Q: A tyrosine on a target loop stands out at this site, with the binder gathered around it. The target is a bacterial alpha/beta hydrolase: MRNAVKERSLFLESGEIRLEALFAELQGARGAVITHPHPLYGGDMHNSVVEAAVSAYRESGISTLRFNFQGVGRSGGAFDQGLGERANVLSAVKSMSDSGRDKIDLVGYSFGAWVNAGCLQMKPAVDRMVFISPPVTVLDFSFMQSAPSLKLVVIGSNDAYAPPEVIRKMIKLWKPAARLEVIEGADHFYQGYLDRVRDILKDFLVQTSCRA

The starting design is a 70-residue minibinder: NMEEVMKEILEKMSKMPKEKAELLLRYFLDEADPEKRRKALEYLKENLGKMPEMVREIAEELIEEFEKMM

This is the structural model for those sequences.
């Protein structure tokens, strides 16, 4: 596997605070901003699902930006139950846009997907959204009536927090044409299934990258 | 910081139906890394006597379940 492009450490400005981030710059107009799961129980930008998403995008030649939400790691501020974290996402999207990437994927895992969903009302400069295990049974997604930018939802068949039957109904409301991938046997954490997550993301990126 | 997080979660649980409260606590325990999960379980055990009955019943069940997985 060729991962010649290294991530470099930097800090994003987000209002009065700075956010710890890792950026991999590749050629091309597309970039991905990837958000991490719930920070209060160890979620951060090094989470294994976040890393699988970063790997899939980098291996597909797409620049990646992952960062720690406010109050996580070396990021300033404190946990704000997902509300202040929306501004963190907007700052990361702006940073990717300022780098010259004008087609931005916003990718979120679990809590990160929920924070990203909350950003939609703020009209972020995002081309596509990807949800990995949006925890619809425990976090409130009812504010999300329509999501034209939603392109892909990945879940495990055994995910109690993103059950397939519930997700299928919600996708019909959010974006009926969005691609849904259900990984048989996987739960919310994808232990033993990270390669499958990576492969699904890479396939999505191939299918949408050109008119071959 | 853990103590403040757990207090907030337990307070939210007391304001919702039992089934939803159980999913909420389970979700956070599931998402925790092993070290933080152990600390959260210890906090729950030390504070069982301060919890409303419904919240305590959930905590007792999840402590038993998650400690078997450790």
């Amino acid at each position: 596997m060729r991962n010649a492009v290294k991530e470099r450490s930097l800090f994003l400005e987000s209002g009065e605070i700075r956010l710890e981030a890792l950026f991999a710059e590749l050629q091309g107009a597309r970039g991905a901003v990837i958000t991490h799961p719930h920070p209060l129980y160890g979620g951060d930008m090094h989470n294994s699902v976040v890393e699988a998403a970063v790997s899939a995008y980098r291996e597909s030649g797409i620049s990646t930006l992952r960062f720690n939400f406010q109050g996580v790691g070396r990021s300033g501020g404190a946990f704000d139950q997902g509300l202040g974290e929306r501004a963190n996402v907007l700052s990361a999207v702006k940073s990717m846009s300022d780098s010259g990437r004008d087609k931005i994927d916003l990718v979120g895992y679990s809590f990160g997907a929920w924070v990203n969903a909350g950003c939609l009302q703020m009209k972020p400069a995002v081309d596509r959204m990807v949800f990995i295990s949006p925890p619809v049974t425990v976090l409130d997604f009812s504010f999300m009536q329509s999501a034209p930018s939603l392109k892909l939802v990945v879940i495990g068949s055994n995910d109690a927090y993103a059950p397939p039957e519930v997700i299928r109904k919600m996708i019909k409301l959010w974006k009926p044409a969005a691609r849904l991938e259900v990984i048989e046997g996987a739960d919310h954490f994808y232990q033993g299934y990270l390669d499958r997550v990576r492969d699904i993301l890479k396939d999505f990126l191939v299918q949408t990258s050109c008119r071959a | 910081n853990m103590e403040e997080v757990m207090k907030e979660i337990l307070e939210k649980m007391s304001k919702m139906p039992k089934e939803k409260a159980e999913l909420l606590l389970r979700y956070f325990l599931d998402e925790a890394d092993p070290e933080k999960r152990r600390k959260a379980l210890e906090y729950l055990k030390e504070n069982l006597g301060k919890m409303p009955e419904m919240v305590r019943e959930i905590a007792e069940e999840l402590i038993e379940e998650f400690e078997k997985m450790m």

How do the two meet?

A: All structures and outcomes here are computed rather than measured, so every statement about binding is a prediction from a modeled interface. That tyrosine is the target's Tyr41, touched by binder residues Val5, Ile9, Phe28 and Ala32. From binder helix 1, Glu8 and Lys12 hydrogen-bond to target Gln81. From helix 2, Tyr27 and Glu31 hydrogen-bond to target Ser110, and Asp30 to target Tyr161.

Q: What does E8Y/F28A/A32M do to the binder?

A: It is predicted to strengthen binding greatly, and becomes the best design so far, on which the next mutant is built. Binder Tyr8 keeps glutamate's hydrogen bond to target Gln81 and adds packing against target Leu40 and Phe79, nonpolar partners that suit a ring. Binder Ala28 gives up phenylalanine's contact with target His38 but still touches target Tyr41, as does Met32 in the following loop. The added packing plausibly helps, though no mutation is isolated.

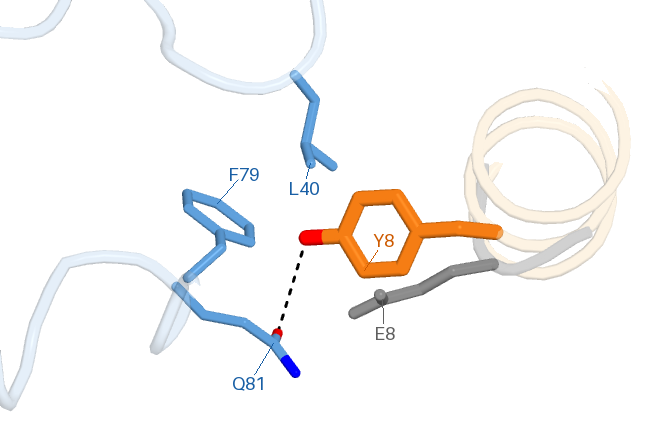
E8Y beside target Leu40, Phe79 and Gln81, with the old side chain gray, the new one orange and target residues blue. In every panel, a dashed line is a polar contact in that particular model; the discussion ignores those that don't recur across predictions.

Q: What about Y8W/R26V/A28F/D30L?

A: Predicted affinity falls sharply, and the mutant has no reliable placement from which to read new contacts. Binder Asp30 had hydrogen-bonded to target Tyr161, which a leucine side chain cannot do. Added bulk at binder positions 8 and 28 may also contribute.

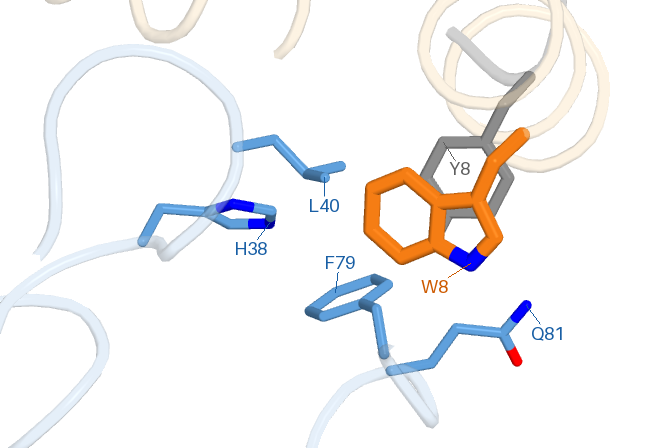
Y8W with target His38, Leu40, Phe79 and Gln81.

Q: And A28V/K36M/I63V/M69Q?

A: The predicted effect is neutral, so the mutant is not kept. Binder Val28 touches target Tyr41 as alanine did. On helix 3, Met36 retains lysine's contact with target Gly42 and also reaches Tyr41, without a net gain in this combination. The helix 4 positions, 63 and 69, make no lasting target contact before or after.

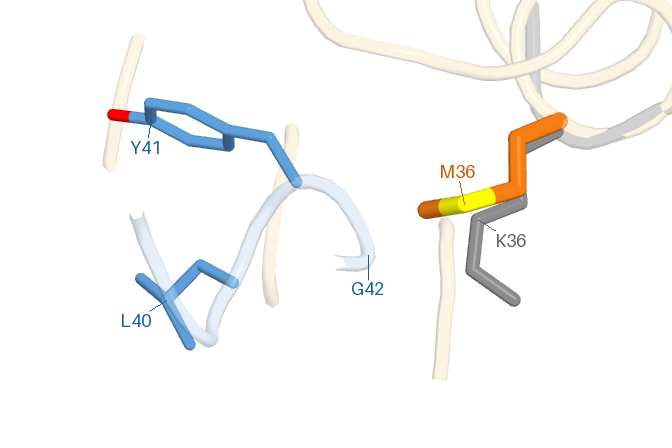
K36M near target Leu40, Tyr41 and Gly42.

Q: How does I9L/Y27L/A28G/D30N fare?

A: It is predicted to impair binding severely, leaving the binder's position uncertain. Binder Tyr27 had lain against target Tyr41, Pro135, Val138 and Tyr161, a surface that leucine may cover less well than a flat ring. Glycine at 28 could also loosen binder helix 2.

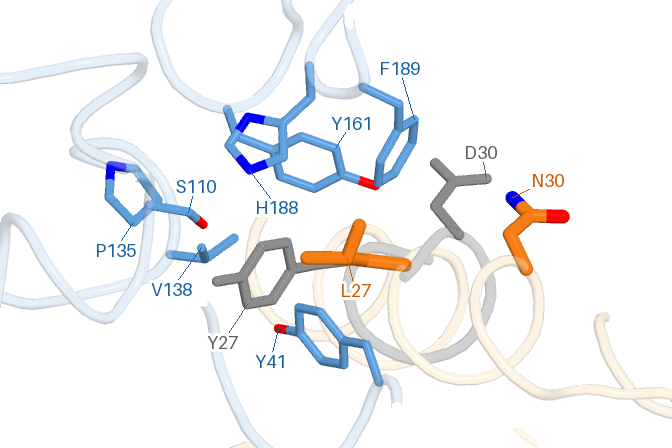
Y27L/D30N among target Tyr41, Pro135, Val138, Tyr161 and Phe189.

Q: What happens with L23F/Y27Q/E31N/M32Y?

A: This is predicted to destabilize the complex greatly, and no dependable arrangement emerges. The binder loses its ring at 27 along with Glu31, which had packed against target Tyr41 and Phe189 while bonding to Ser110. Asparagine is shorter and uncharged, so it may not reach that serine.

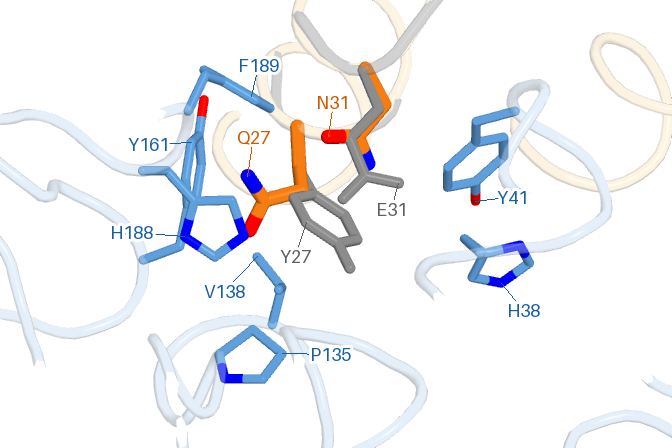
Y27Q/E31N laid onto the earlier design's pose, with target Tyr41, Tyr161, His188 and Phe189.

Q: And V5A/Y8I/E31K?

A: The predicted effect is strongly negative, with no trustworthy bound structure. Binder Val5 and Tyr8 had both rested on target Leu40, and smaller side chains probably cover less of it. Lysine also reverses the charge at binder position 31, where a carboxylate had accepted a hydrogen bond from target Ser110.

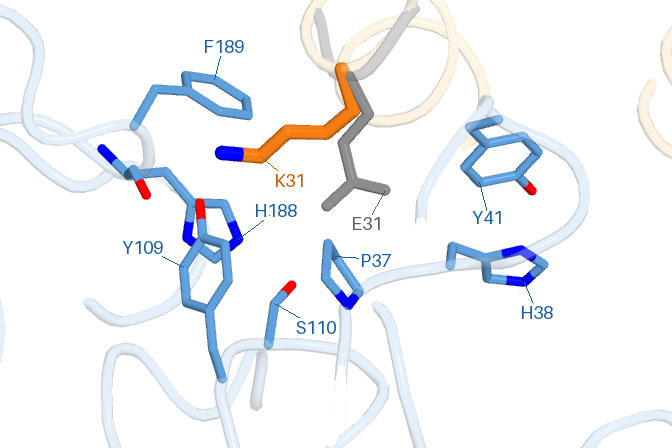
E31K superimposed on the earlier design's pose, near target Tyr41, Ser110, His188 and Phe189.

Q: What comes of Y8H/Y27L/E31L/M32F?

A: Binding is predicted to weaken drastically, and the new contacts are unresolved. Leucines at binder positions 27 and 31 can replace neither the ring's shape nor the hydrogen bonds to target Ser110. Nonpolar bulk alone seems insufficient, although the other two mutations may share the blame.

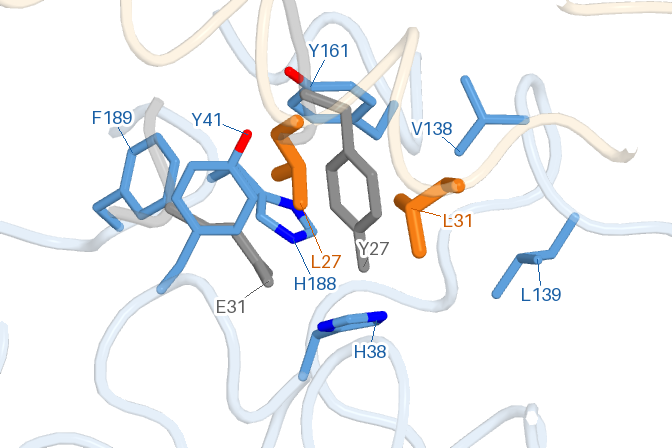
Y27L/E31L with target Tyr41, Val138, Tyr161, His188 and Phe189.

Q: How about Y8W/Y27G/K36M?

A: Predicted affinity falls steeply, without a settled binding mode. Glycine removes the whole side chain that binder Tyr27 had laid against target Pro135, Val138 and Tyr161, making it the likeliest cause. K36M appeared in a neutral mutant, while the contribution of Y8W is unknown.

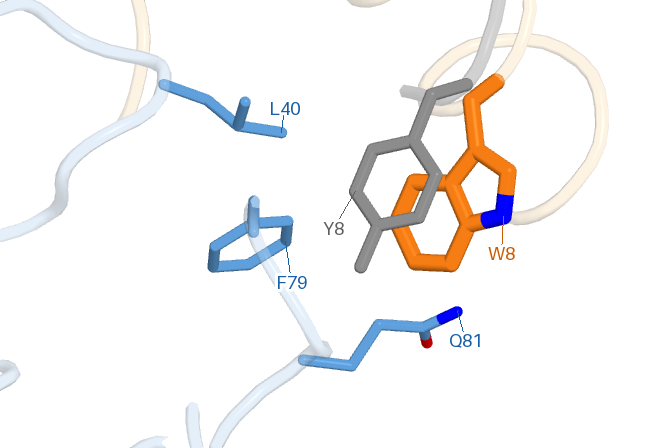
Y8W placed on the earlier design's pose, beside target Leu40, Phe79 and Gln81.

Q: What does A28K/M32V do?

A: It is predicted to impair binding heavily, and the binder cannot be placed with confidence. Both original residues had touched target Tyr41. Lysine may force a long, charged side chain against that ring, while valine lacks methionine's reach and flexibility.

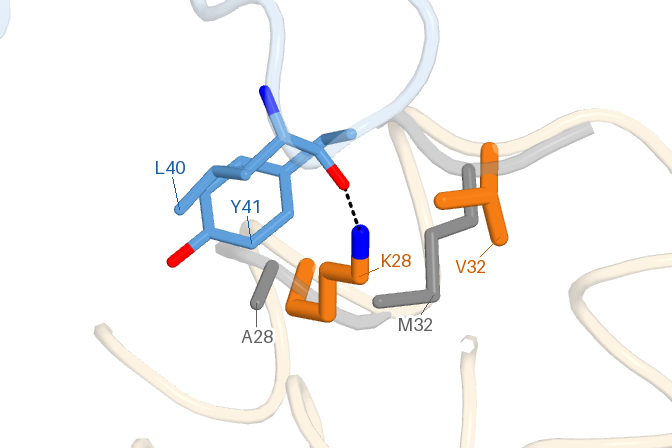
A28K/M32V next to target Leu40 and Tyr41.

Q: And L23Y/A28I/M32W?

A: The predicted effect is very negative, with the bound geometry in doubt. Binder Leu23 had only grazed target Thr137, Val138 and Tyr161, while binder Ala28 and Met32 met target Tyr41. All three side chains grow, so crowding is possible, but the contacts do not identify a culprit.

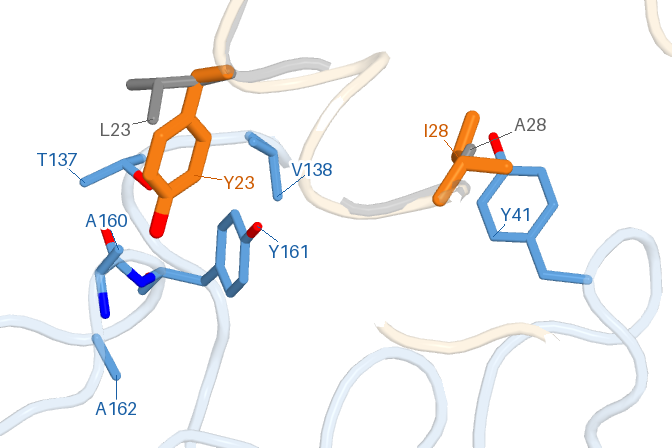
L23Y/A28I laid onto the earlier design's pose, with target Tyr41, Thr137, Val138 and Tyr161.

Q: What is the outcome for L23R/Y27R/E31N?

A: It is predicted to destabilize the complex severely, and no clear placement results. Two binder arginines would bring positive charge toward the largely nonpolar surface around target Val138 and Tyr161. Shortening binder Glu31 may also cost the bond to target Ser110.

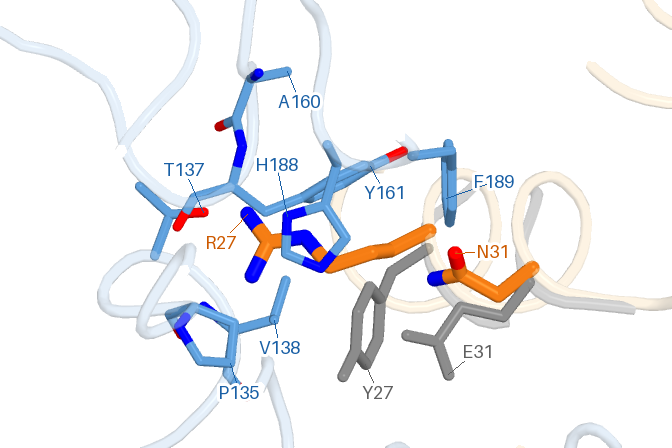
Y27R/E31N superimposed on the earlier design's pose, near target Pro135, Val138, Tyr161 and Phe189.

Q: What about I9V/L24I?

A: Predicted affinity rises, making this the best design so far. Binder Val9 packs against target Tyr41 as isoleucine did. Binder Ile24 still brushes target Val138 but loses leucine's faint contact with Tyr41, and binder Tyr8 loses its hydrogen bond to target Gln81. These contacts do not explain the gain.

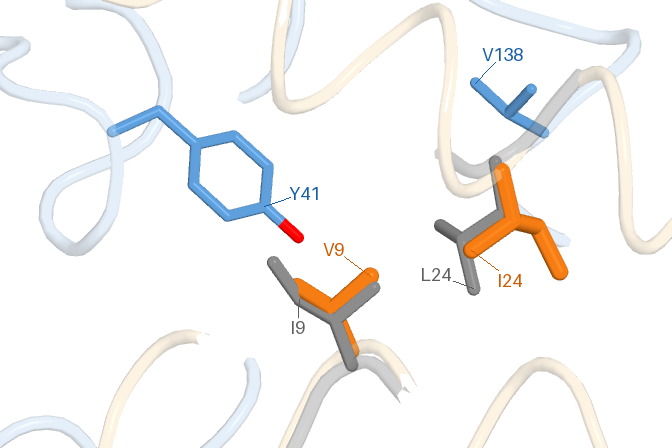
I9V/L24I with target Tyr41 and Val138.

Q: And M16A/Y27F/D33N/K36M?

A: This is predicted to improve binding, and all four mutations carry forward. Binder Phe27 loses the hydroxyl's bond to target Ser110, yet keeps the ring's packing and the backbone hydrogen bond with target Tyr161, suggesting that the ring is what matters. Binder Met36 adds contact with target Tyr41, and binder Tyr8 now packs against and hydrogen-bonds to target His38. Binder loop positions 16 and 33 have no persistent target contact before or after. No single mutation can take the credit.

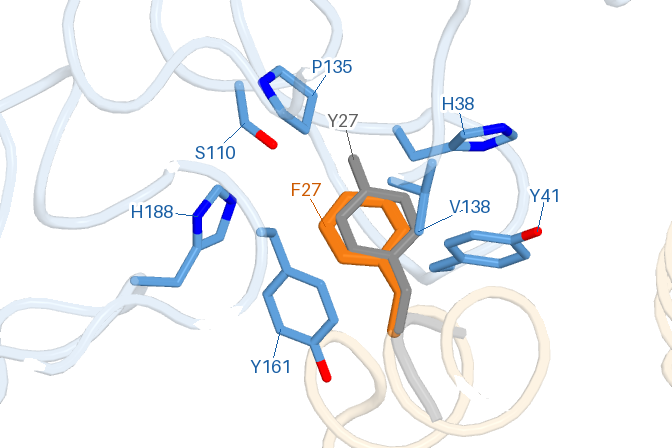
Y27F among target Tyr41, Ser110, Pro135, Val138, Tyr161 and His188.

Q: How does N1G/Y8E/K12E/A28P compare with that?

A: It is predicted to weaken binding and is not kept. Binder Glu8 holds none of the tyrosine's contacts with target His38, Leu40, Phe79 and Gln81, a likely cost. Binder Glu12 newly skims target Val138, and position 1 stays uninvolved. Binder Pro28 still touches target Tyr41, though proline may distort helix 2. Elsewhere, binder Val9 and Lys20 stop packing against target Tyr41 and Val138 respectively, while binder Arg26 settles onto target Tyr161.

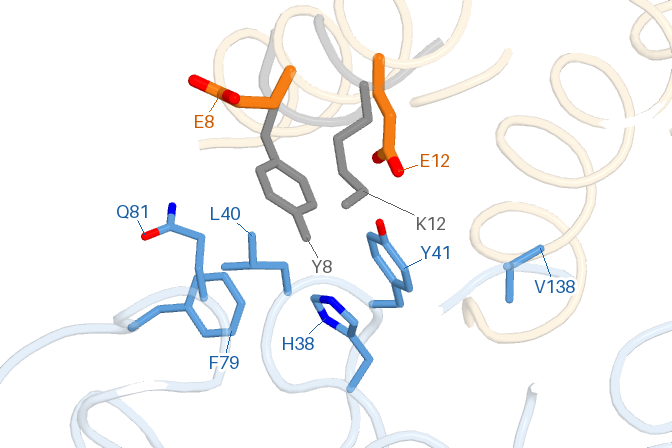
Y8E/K12E with target His38, Leu40, Phe79, Gln81 and Val138.

Q: What happens with K20L/R26E?

A: Predicted affinity falls a long way, with no reliable model of the complex. On binder helix 2, Lys20 had leaned on target Val138, and Arg26 had just reached target Tyr161. Such modest contacts hardly explain the loss, though the shift toward negative charge might matter.

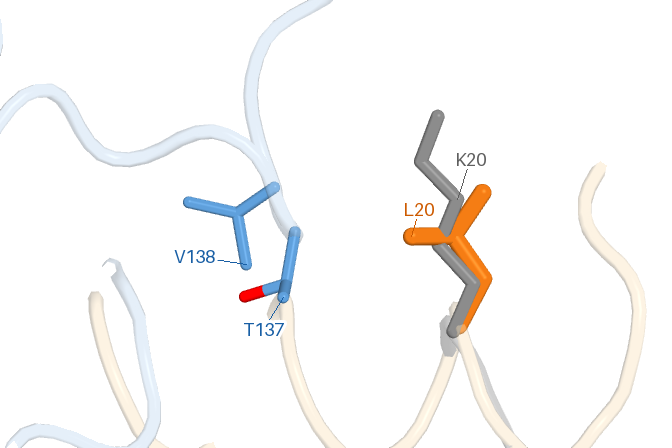
K20L placed on the earlier design's pose, beside target Thr137 and Val138.

Q: And V5W/R26W?

A: The pair is predicted to impair binding greatly, leaving the orientation unresolved. Binder Val5 had fitted against target Leu40 and Tyr41, where tryptophan may be too large. Binder Arg26 is again replaced, and its share cannot be separated.

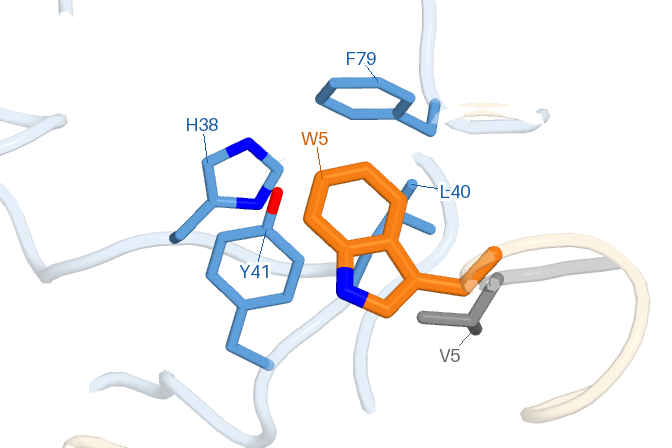
V5W laid onto the earlier design's pose, with target His38, Leu40, Tyr41 and Phe79.

Q: What does V9A/R26E/F27M/E31Q do?

A: The predicted effect is heavily negative, and no convincing pose appears. The binder trims Val9, a partner of target Tyr41, and trades the broadly packed Phe27 ring for a flexible chain. Glutamine at 31 could still bond to target Ser110 but lacks glutamate's charge. Any of these, or the charge reversal at 26, may contribute.

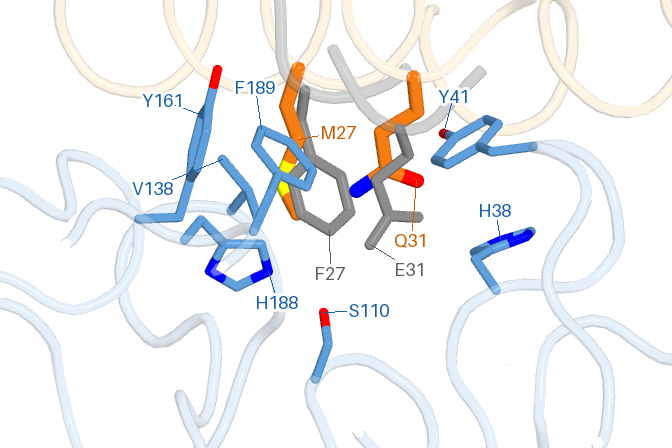
F27M/E31Q near target Tyr41, Ser110, Tyr161, His188 and Phe189.

Q: How about V9L/I24M/A28T/E31I?

A: It is predicted to destabilize the complex sharply, with the new contacts uncertain. Isoleucine cannot reproduce binder Glu31's hydrogen bond to target Ser110. Binder positions 9 and 28 also change shape beside target Tyr41, as does 24 near target Val138, so the cause may be shared.

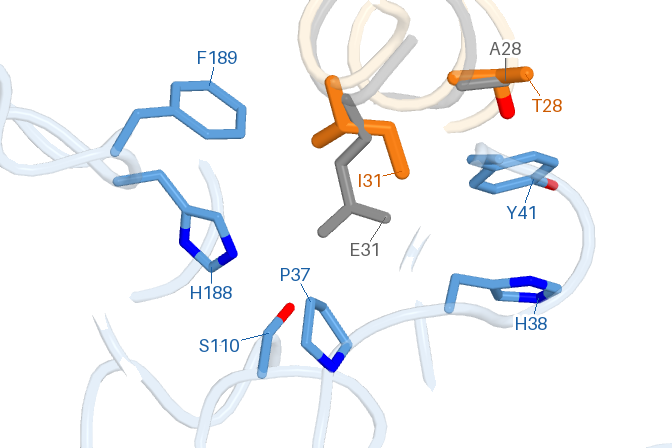
A28T/E31I superimposed on the earlier design's pose, with target Tyr41, Ser110, His188 and Phe189.

Q: Which design is best overall?

A: It carries E8Y/I9V/M16A/L24I/Y27F/F28A/A32M/D33N/K36M and is predicted to bind far more strongly than the start, with a confidently modeled interface. Its sequence is: NMEEVMKYVLEKMSKAPKEKAELILRFALDEMNPEMRRKALEYLKENLGKMPEMVREIAEELIEEFEKMM

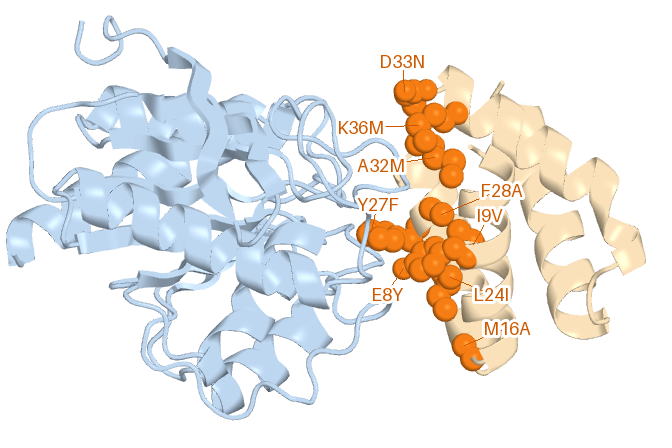
The whole final complex, with the target pale blue, the binder pale orange and side chains that differ from the start as orange spheres.

Q: So what does this target want from a binder?

A: The predictions favor a nonpolar cradle for target Tyr41, with compact side chains at binder positions 5, 9 and 28 and flexible methionines at 32 and 36. They favor tyrosine at binder position 8, covering target His38, Leu40, Phe79 and Gln81. At binder position 27 they favor an aromatic ring against target Tyr41, Pro135, Val138, Tyr161 and His188, and its hydroxyl appears dispensable. Acidic binder residues 30 and 31 supply hydrogen bonds to target Tyr161 and Ser110 respectively, while both rest on target Phe189.

In the binder, the predictions argue against losing the ring at 8 or 27, replacing Asp30 or Glu31, adding bulk or charge around the cradle, and removing the positive charges at 20 and 26. Because every mutant combines several mutations, each of these preferences remains an inference.